Biochemist: The target is a metazoan protein containing a mannose-1-phosphate guanyltransferase C-terminal domain, or possibly one domain of it: MSLLAQELSLKMRSTILKDAVIKSNSWLESCIVGWRCCVGKWVRMEGTTVLGEDVIVKDEMYINGGQVLPHKSIATSVPEPQIIM

The starting design is a 92-residue minibinder: GSESKEILKFLKNIFKEIYKEFKKEIIASSDEEEIEEILQEFAEIPMKIVMNLPPKNQVKGFQLLVKYFQKLQAVADGDDDFDDFDDDLDNS

Predicted structure:
């Protein structure tokens, strides 16, 4: 069990709120994942990306500094910081 | 405009949720050095969020950051946060 890895993730400034799901092979660095988000497989998020509640990030997306308002679906990578409304 | 209000509301919700998580960590800690690290980490995360905003939204973003940081600092000093300092009556 990787309880230690989970605690290290919290100390690496990634915050994952309740009922959010991060699917396999995804990489999150300094990110905030809102309530009930679903992050797909092979996703890379970094640059203090923030997902509002009920956001869906499709498989294989790359997000760098994206600030995604609630209830959005990300189907195209966000390579530079921007707000998704 | 309405876009700036949506962004500000989004920031308030995100900063509130981050604050709640960091408040739990501070309350659970009995180590002053650990508490200081928690405070510094909190300050860094909302700062990066504000820096990623369009410039027109950054001033209000910074003001919101300072408000929540002050609330978290009060928790670290042994006080509960006091909602009397943040009057949201117009929004309720």
């Amino acid at each position: 069990m990787s309880l230690l890895a989970q605690e290290l993730s919290l100390k690496m400034r990634s915050t994952i709120l309740k009922d959010a799901v991060i699917k396999s092979n995804s990489w999150l660095e300094s990110c905030i994942v809102g309530w009930r988000c679903c992050v797909g497989k092979w996703v890379r998020m970094e640059g203090t990306t923030v997902l509002g509640e009920d956001v869906i990030v499709k498989d294989e997306m790359y997000i760098n500094g994206g600030q995604v308002l609630p209830h959005k679906s990300i189907a195209t990578s966000v390579p530079e910081p921007q707000i998704i409304m | 405009g309405s876009e700036s209000k949506e962004i500000l509301k989004f920031l308030k919700n995100i900063f509130k949720e981050i604050y709640k998580e960091f408040k739990k960590e501070i309350i659970a800690s009995s180590d002053e050095e650990e508490i200081e690290e928690i405070l510094q980490e909190f300050a860094e995360i909302p700062m990066k969020i504000v820096m990623n905003l369009p410039p027109k939204n950054q001033v209000k973003g910074f003001q919101l950051l300072v408000k929540y940081f002050q609330k978290l600092q009060a928790v670290a000093d042994g006080d509960d946060d006091f909602d009397d300092f943040d009057d949201d009556l117009d929004n309720s």

How does it sit?

Structural biologist: Every structure and outcome here is a prediction, with no binding measurements behind it. Two binder helices lie against the target's strands and loops. On helix 1, Phe10 rests among target Val50, Gln67, Val68, Leu69 and Pro70, while Ile7, Ile14 and Ile18 cover target Ile83, Val50 and Ile32 respectively. On helix 2, Ile45 also meets target Ile32, and Ile49 makes a backbone hydrogen bond to target Gln67. This design is our first template, the best so far, on which each step builds.

Biochemist: What does F10W + I14F + L53H do?

Structural biologist: The modelled interface deteriorates, and the binder has no reliable placement. Binder Phe10 and Ile14 both lay against target Val50, so enlarging both may crowd that patch, though His53 could also contribute.

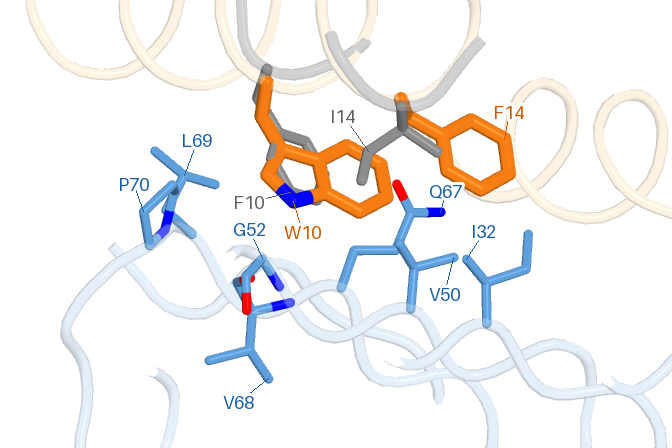
F10W and I14F overlaid on the template's pose near target Val50 and Leu69, with old side chains gray, new ones orange and target residues blue. Throughout, dashed lines are the polar contacts of just the one model drawn; some don't hold up in repeat predictions, and the text doesn't count them.

Biochemist: And F10Q + E41Y?

Structural biologist: The modelled interface holds about level, so the template stays. The binder sits differently, however: Gln10 loses the phenylalanine's packing, and Tyr41 lacks the glutamate's contact with target Arg13. The contacts don't explain the tie, which says little about Phe10's value in the original pose.

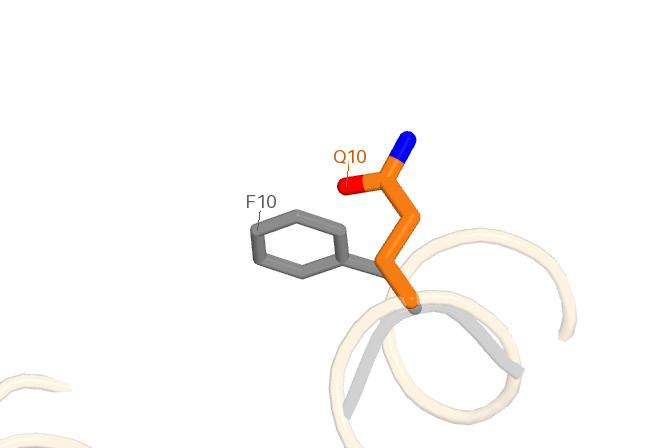
F10Q with the old binder laid onto the new pose, and no target residue near enough to draw.

Biochemist: What about E41Y + K48T?

Structural biologist: That pair makes the modelled interface deteriorate, leaving the pose uncertain. It removes an acid beside target Arg13 and shortens the side chain lying on target Thr48. Either loss could matter.

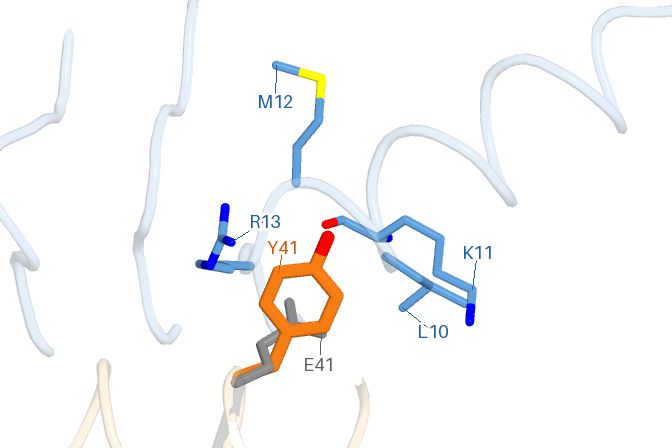
E41Y overlaid on the template's pose, near target Met12 and Arg13.

Biochemist: How does E21D + L53Y fare?

Structural biologist: The modelled interface deteriorates sharply, and no dependable pose emerges. Aspartate may be too short to reach target Leu17 as Glu21 did. Binder Leu53, in the loop after helix 2, only grazed target Gln67 and Ile83, and a tyrosine ring may fit poorly there.

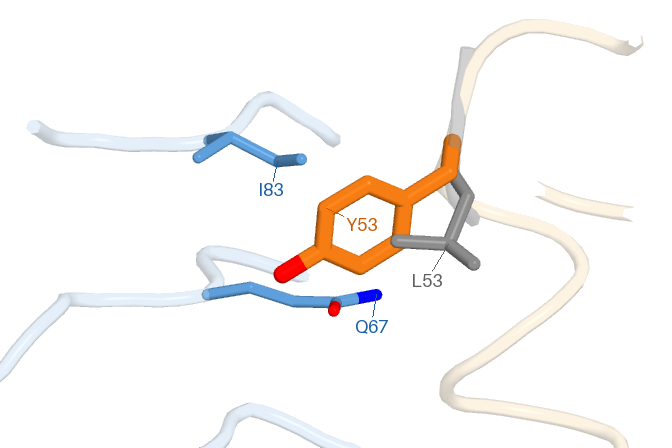
L53Y overlaid on the template's pose, beside target Gln67 and Ile83.

Biochemist: Next is E3D + I14F + E44R.

Structural biologist: Here the modelled interface deteriorates badly, with the binder's position unresolved. Binder Glu3 leaned on target Met85, while Glu44 had no stable contact. Both variants with Phe14 have lost ground, suggesting limited room over target Val50, but neither isolates it.

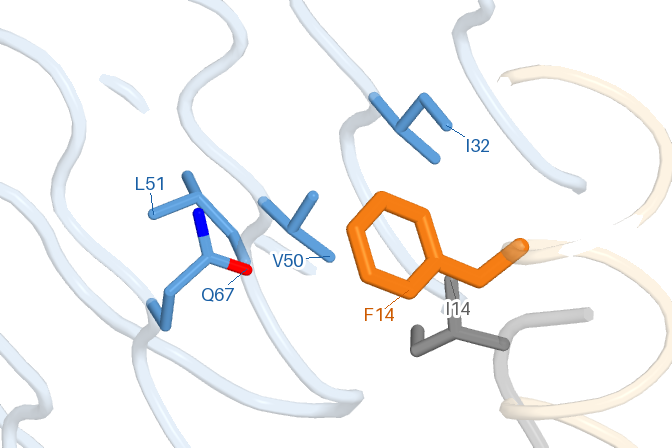
I14F with target Ile32, Val50, Leu51 and Gln67.

Biochemist: What comes of E21H + E34I + I45M?

Structural biologist: The modelled interface deteriorates, and the docking is uncertain. Binder Glu34 had no lasting contact, but Glu21 touched target Leu17 and Ile45 touched target Ile32. Histidine and flexible methionine may reproduce that packing poorly.

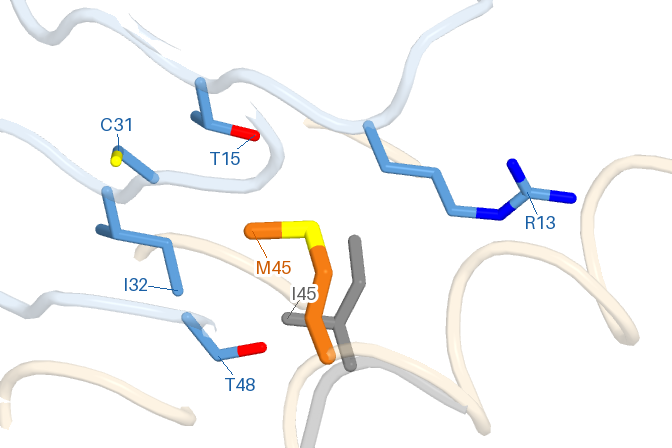
I45M overlaid on the template's pose, near target Arg13, Thr15 and Ile32.

Biochemist: And E17A + I18F + I45T?

Structural biologist: A large deterioration of the modelled interface follows, with no trustworthy pose. Alanine removes most of the side chain that lay on target Leu17 and Trp35. Two isoleucines covering target Ile32 also change, one growing and one becoming smaller and polar, which plausibly spoils the fit.

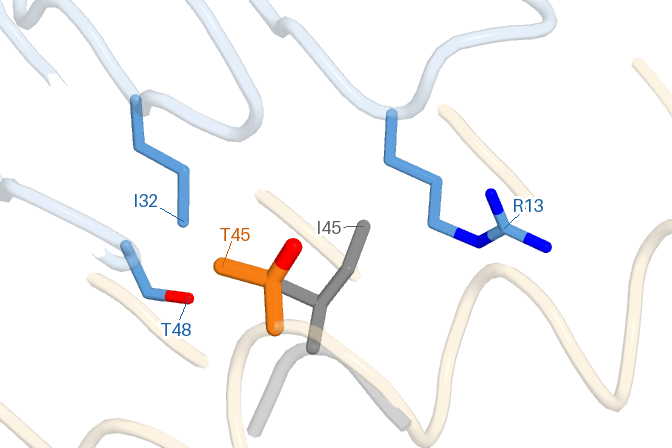
I45T overlaid on the template's pose, near target Arg13, Ile32 and Thr48.

Biochemist: What happens with I45K + N57V + Q73L?

Structural biologist: The modelled interface deteriorates. The binder shifts, and Lys45 finds no steady partner where isoleucine met target Ile32. The other two mutations, on helix 3, have no consistent target contact before or after, so any effect of theirs is probably indirect.

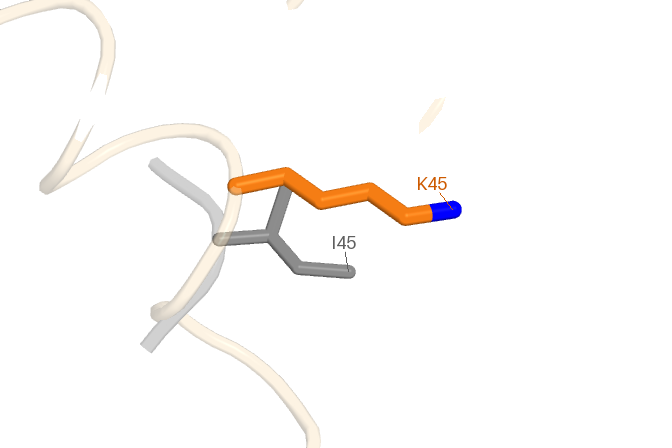
I45K with the old binder laid onto the new pose, and no target residue within drawing range.

Biochemist: How about I18V + E21W + N52H?

Structural biologist: With these, the modelled interface deteriorates steeply and the placement becomes unreliable. Valine offers target Ile32 less surface, while rings replace the polar side chains against target Leu17 and Pro81. The blame can't be apportioned.

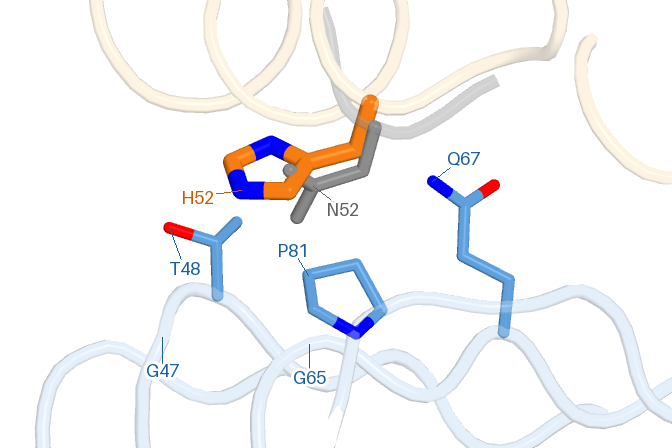
N52H overlaid on the template's pose, near target Thr48, Gln67 and Pro81.

Biochemist: What does E17Q + I45K give?

Structural biologist: The modelled interface is essentially unchanged. Binder Gln17 keeps its packing on target Leu17 and Trp35 and hydrogen-bonds to the Trp35 backbone. Lys45 trades packing on target Ile32 for a hydrogen bond to target Thr15. Binder Ile49 and Asn52 lose touch with target Thr48 and Pro81 respectively, perhaps cancelling the gains. The starting design remains the template.

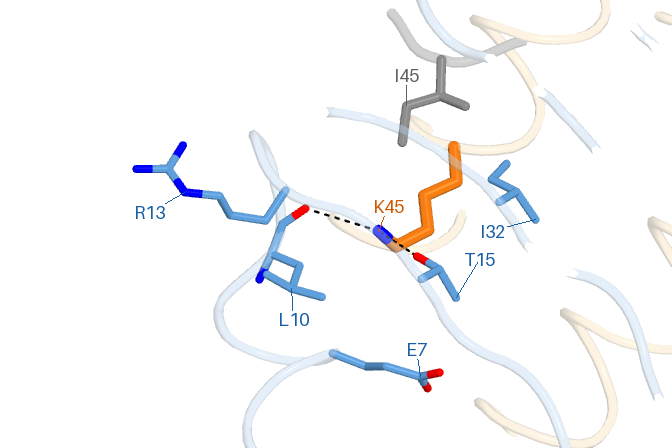
I45K with target Arg13, Thr15 and Ile32.

Biochemist: And I18L + I45K?

Structural biologist: The modelled interface improves, and this becomes the template. Binder Leu18 keeps the contact with target Ile32 and adds Thr15. Lys45 gives up Ile32 and donates a hydrogen bond to the backbone of target Arg13. Lysine brought no net gain in its earlier combinations, so it may depend on the leucine, though neither mutation appears alone.

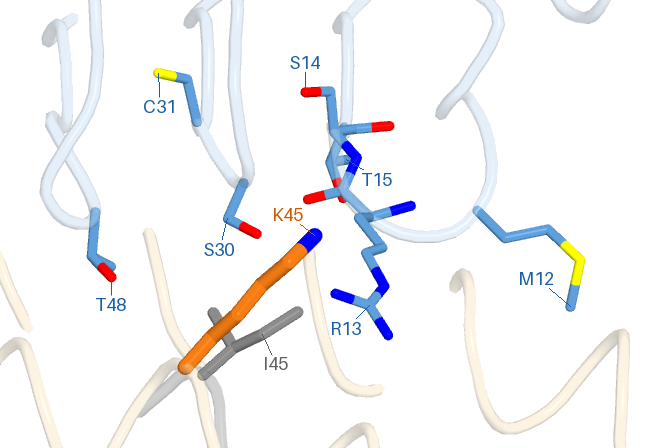
I45K with target Arg13, Thr15, Ser30 and Thr48.

Biochemist: On that template, what does E3Y + K67R do?

Structural biologist: It makes the modelled interface deteriorate severely. Binder Tyr3 still rests on target Met85, and binder position 67, on helix 3, has no stable contact either way. The pose moves and binder Ile49 loses target Thr48, but the contacts don't reveal why.

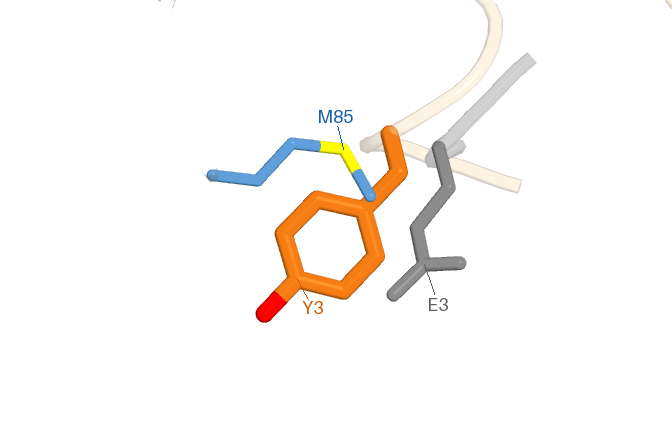
E3Y beside target Met85.

Biochemist: What about L11H + I14A + K45R?

Structural biologist: The modelled interface deteriorates greatly, with no convincing pose. Alanine removes most of binder Ile14's cover over target Ile32 and Val50. Arginine may not reproduce lysine's bond to the target Arg13 backbone. Binder Leu11 only brushed target Gln67, so histidine there might instead disturb the binder's own packing.

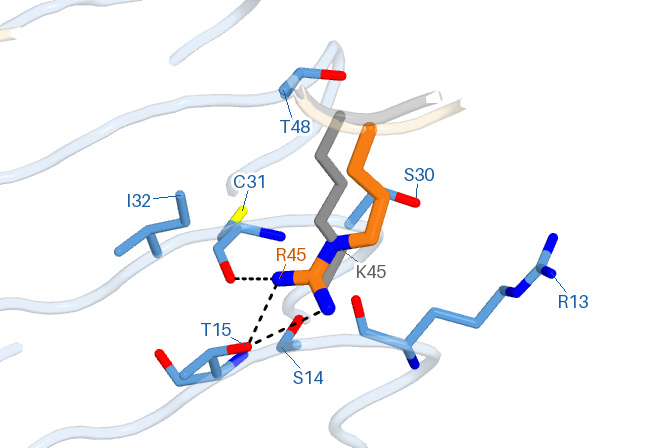
K45R with target Arg13, Thr15, Ser30 and Ile32.

Biochemist: And E3D + E6F?

Structural biologist: The result is a steep deterioration of the modelled interface, and the binder can't be placed with confidence. Both binder glutamates lay on target Met85, with Glu6 also on Leu69. Phenylalanine might seem suited to those hydrophobic partners, but it could be too bulky, or Asp3 too short.

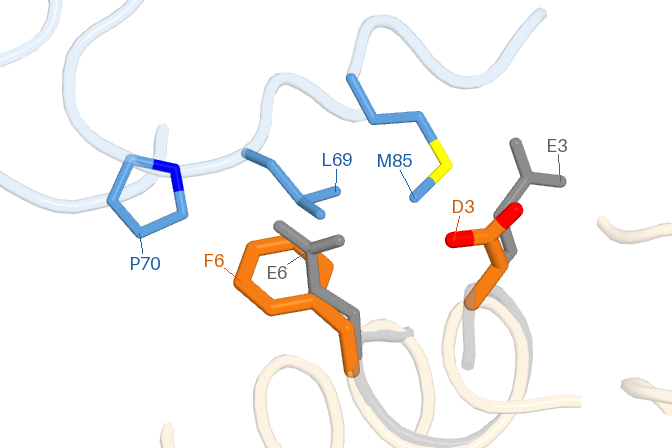
E6F and E3D overlaid on the template's pose, near target Leu69, Pro70 and Met85.

Biochemist: How does K48I + L53N + K56A turn out?

Structural biologist: The modelled interface improves, and all three pass into the template. Binder Asn53 hydrogen-bonds to target Gln67, which leucine merely skimmed and whose amide suits a polar partner. Ile48 keeps the packing on target Thr48, and position 56 still has no steady contact. Binder Lys45 gains packing on target Ile32 and Thr48, while binder Pro54 leaves target Ile83. The new bond is a plausible cause, but no mutation is isolated.

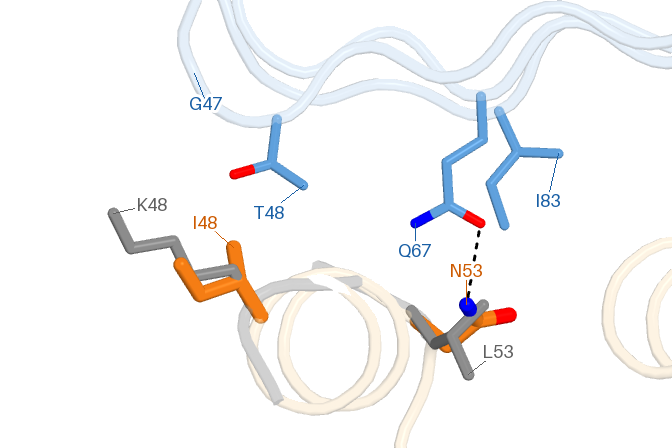
L53N and K48I with target Gly47, Thr48, Gln67 and Ile83.

Biochemist: What of E3Y + E17Q?

Structural biologist: The modelled interface barely moves, so the template stands. Binder Tyr3 keeps target Met85. Gln17 leaves target Leu17 but hydrogen-bonds to both the backbone and side chain of target Trp35. Binder Phe10, Lys20 and Lys45 pick up target Gln67, Trp35 and Cys31 respectively, so extra contacts need not mean a better design. Tyr3 being tolerated here casts suspicion on K67R earlier, though the template has changed.

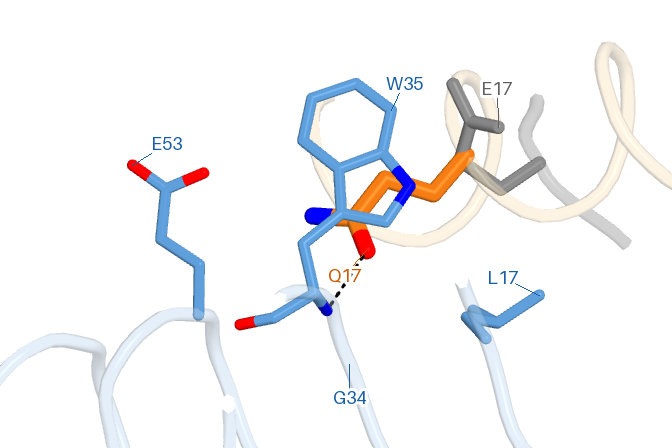
E17Q with target Leu17, Gly34, Trp35 and Glu53.

Biochemist: Which design is best overall?

Structural biologist: The one carrying I18L + I45K + K48I + L53N + K56A. Its modelled interface is confidently placed and greatly improved over the start: GSESKEILKFLKNIFKELYKEFKKEIIASSDEEEIEEILQEFAEKPMIIVMNNPPANQVKGFQLLVKYFQKLQAVADGDDDFDDFDDDLDNS

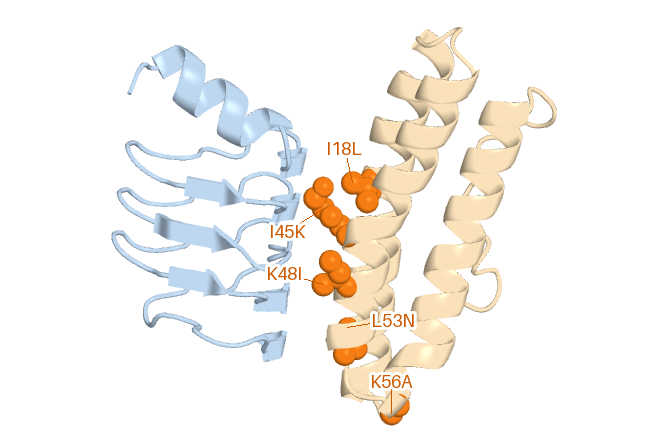
The final complex, with the target pale blue, the binder pale orange and side chains that differ from the start as orange spheres.

Biochemist: So what does this target want from a binder?

Structural biologist: The predictions favor a hydrophobic core: binder Phe10 against target Val50, Val68, Leu69 and Pro70, with mid-sized aliphatic side chains at 7, 14, 18, 48 and 49 covering target Ile83, Val50, Ile32 and Thr48. Around it they favor well-placed hydrogen bonds, from Lys45 to the target's Arg13 backbone and from Asn53 and the Ile49 backbone to target Gln67. Long polar side chains suit the rim, with glutamate at binder positions 6 and 21, and glutamate or glutamine at 17.

They disfavor variants with rings at binder positions 6, 14, 18, 21, 52 or 53, or with shortened side chains at 3, 14, 17, 18 or 21. All those mutations came in combinations, so each warning is an inference.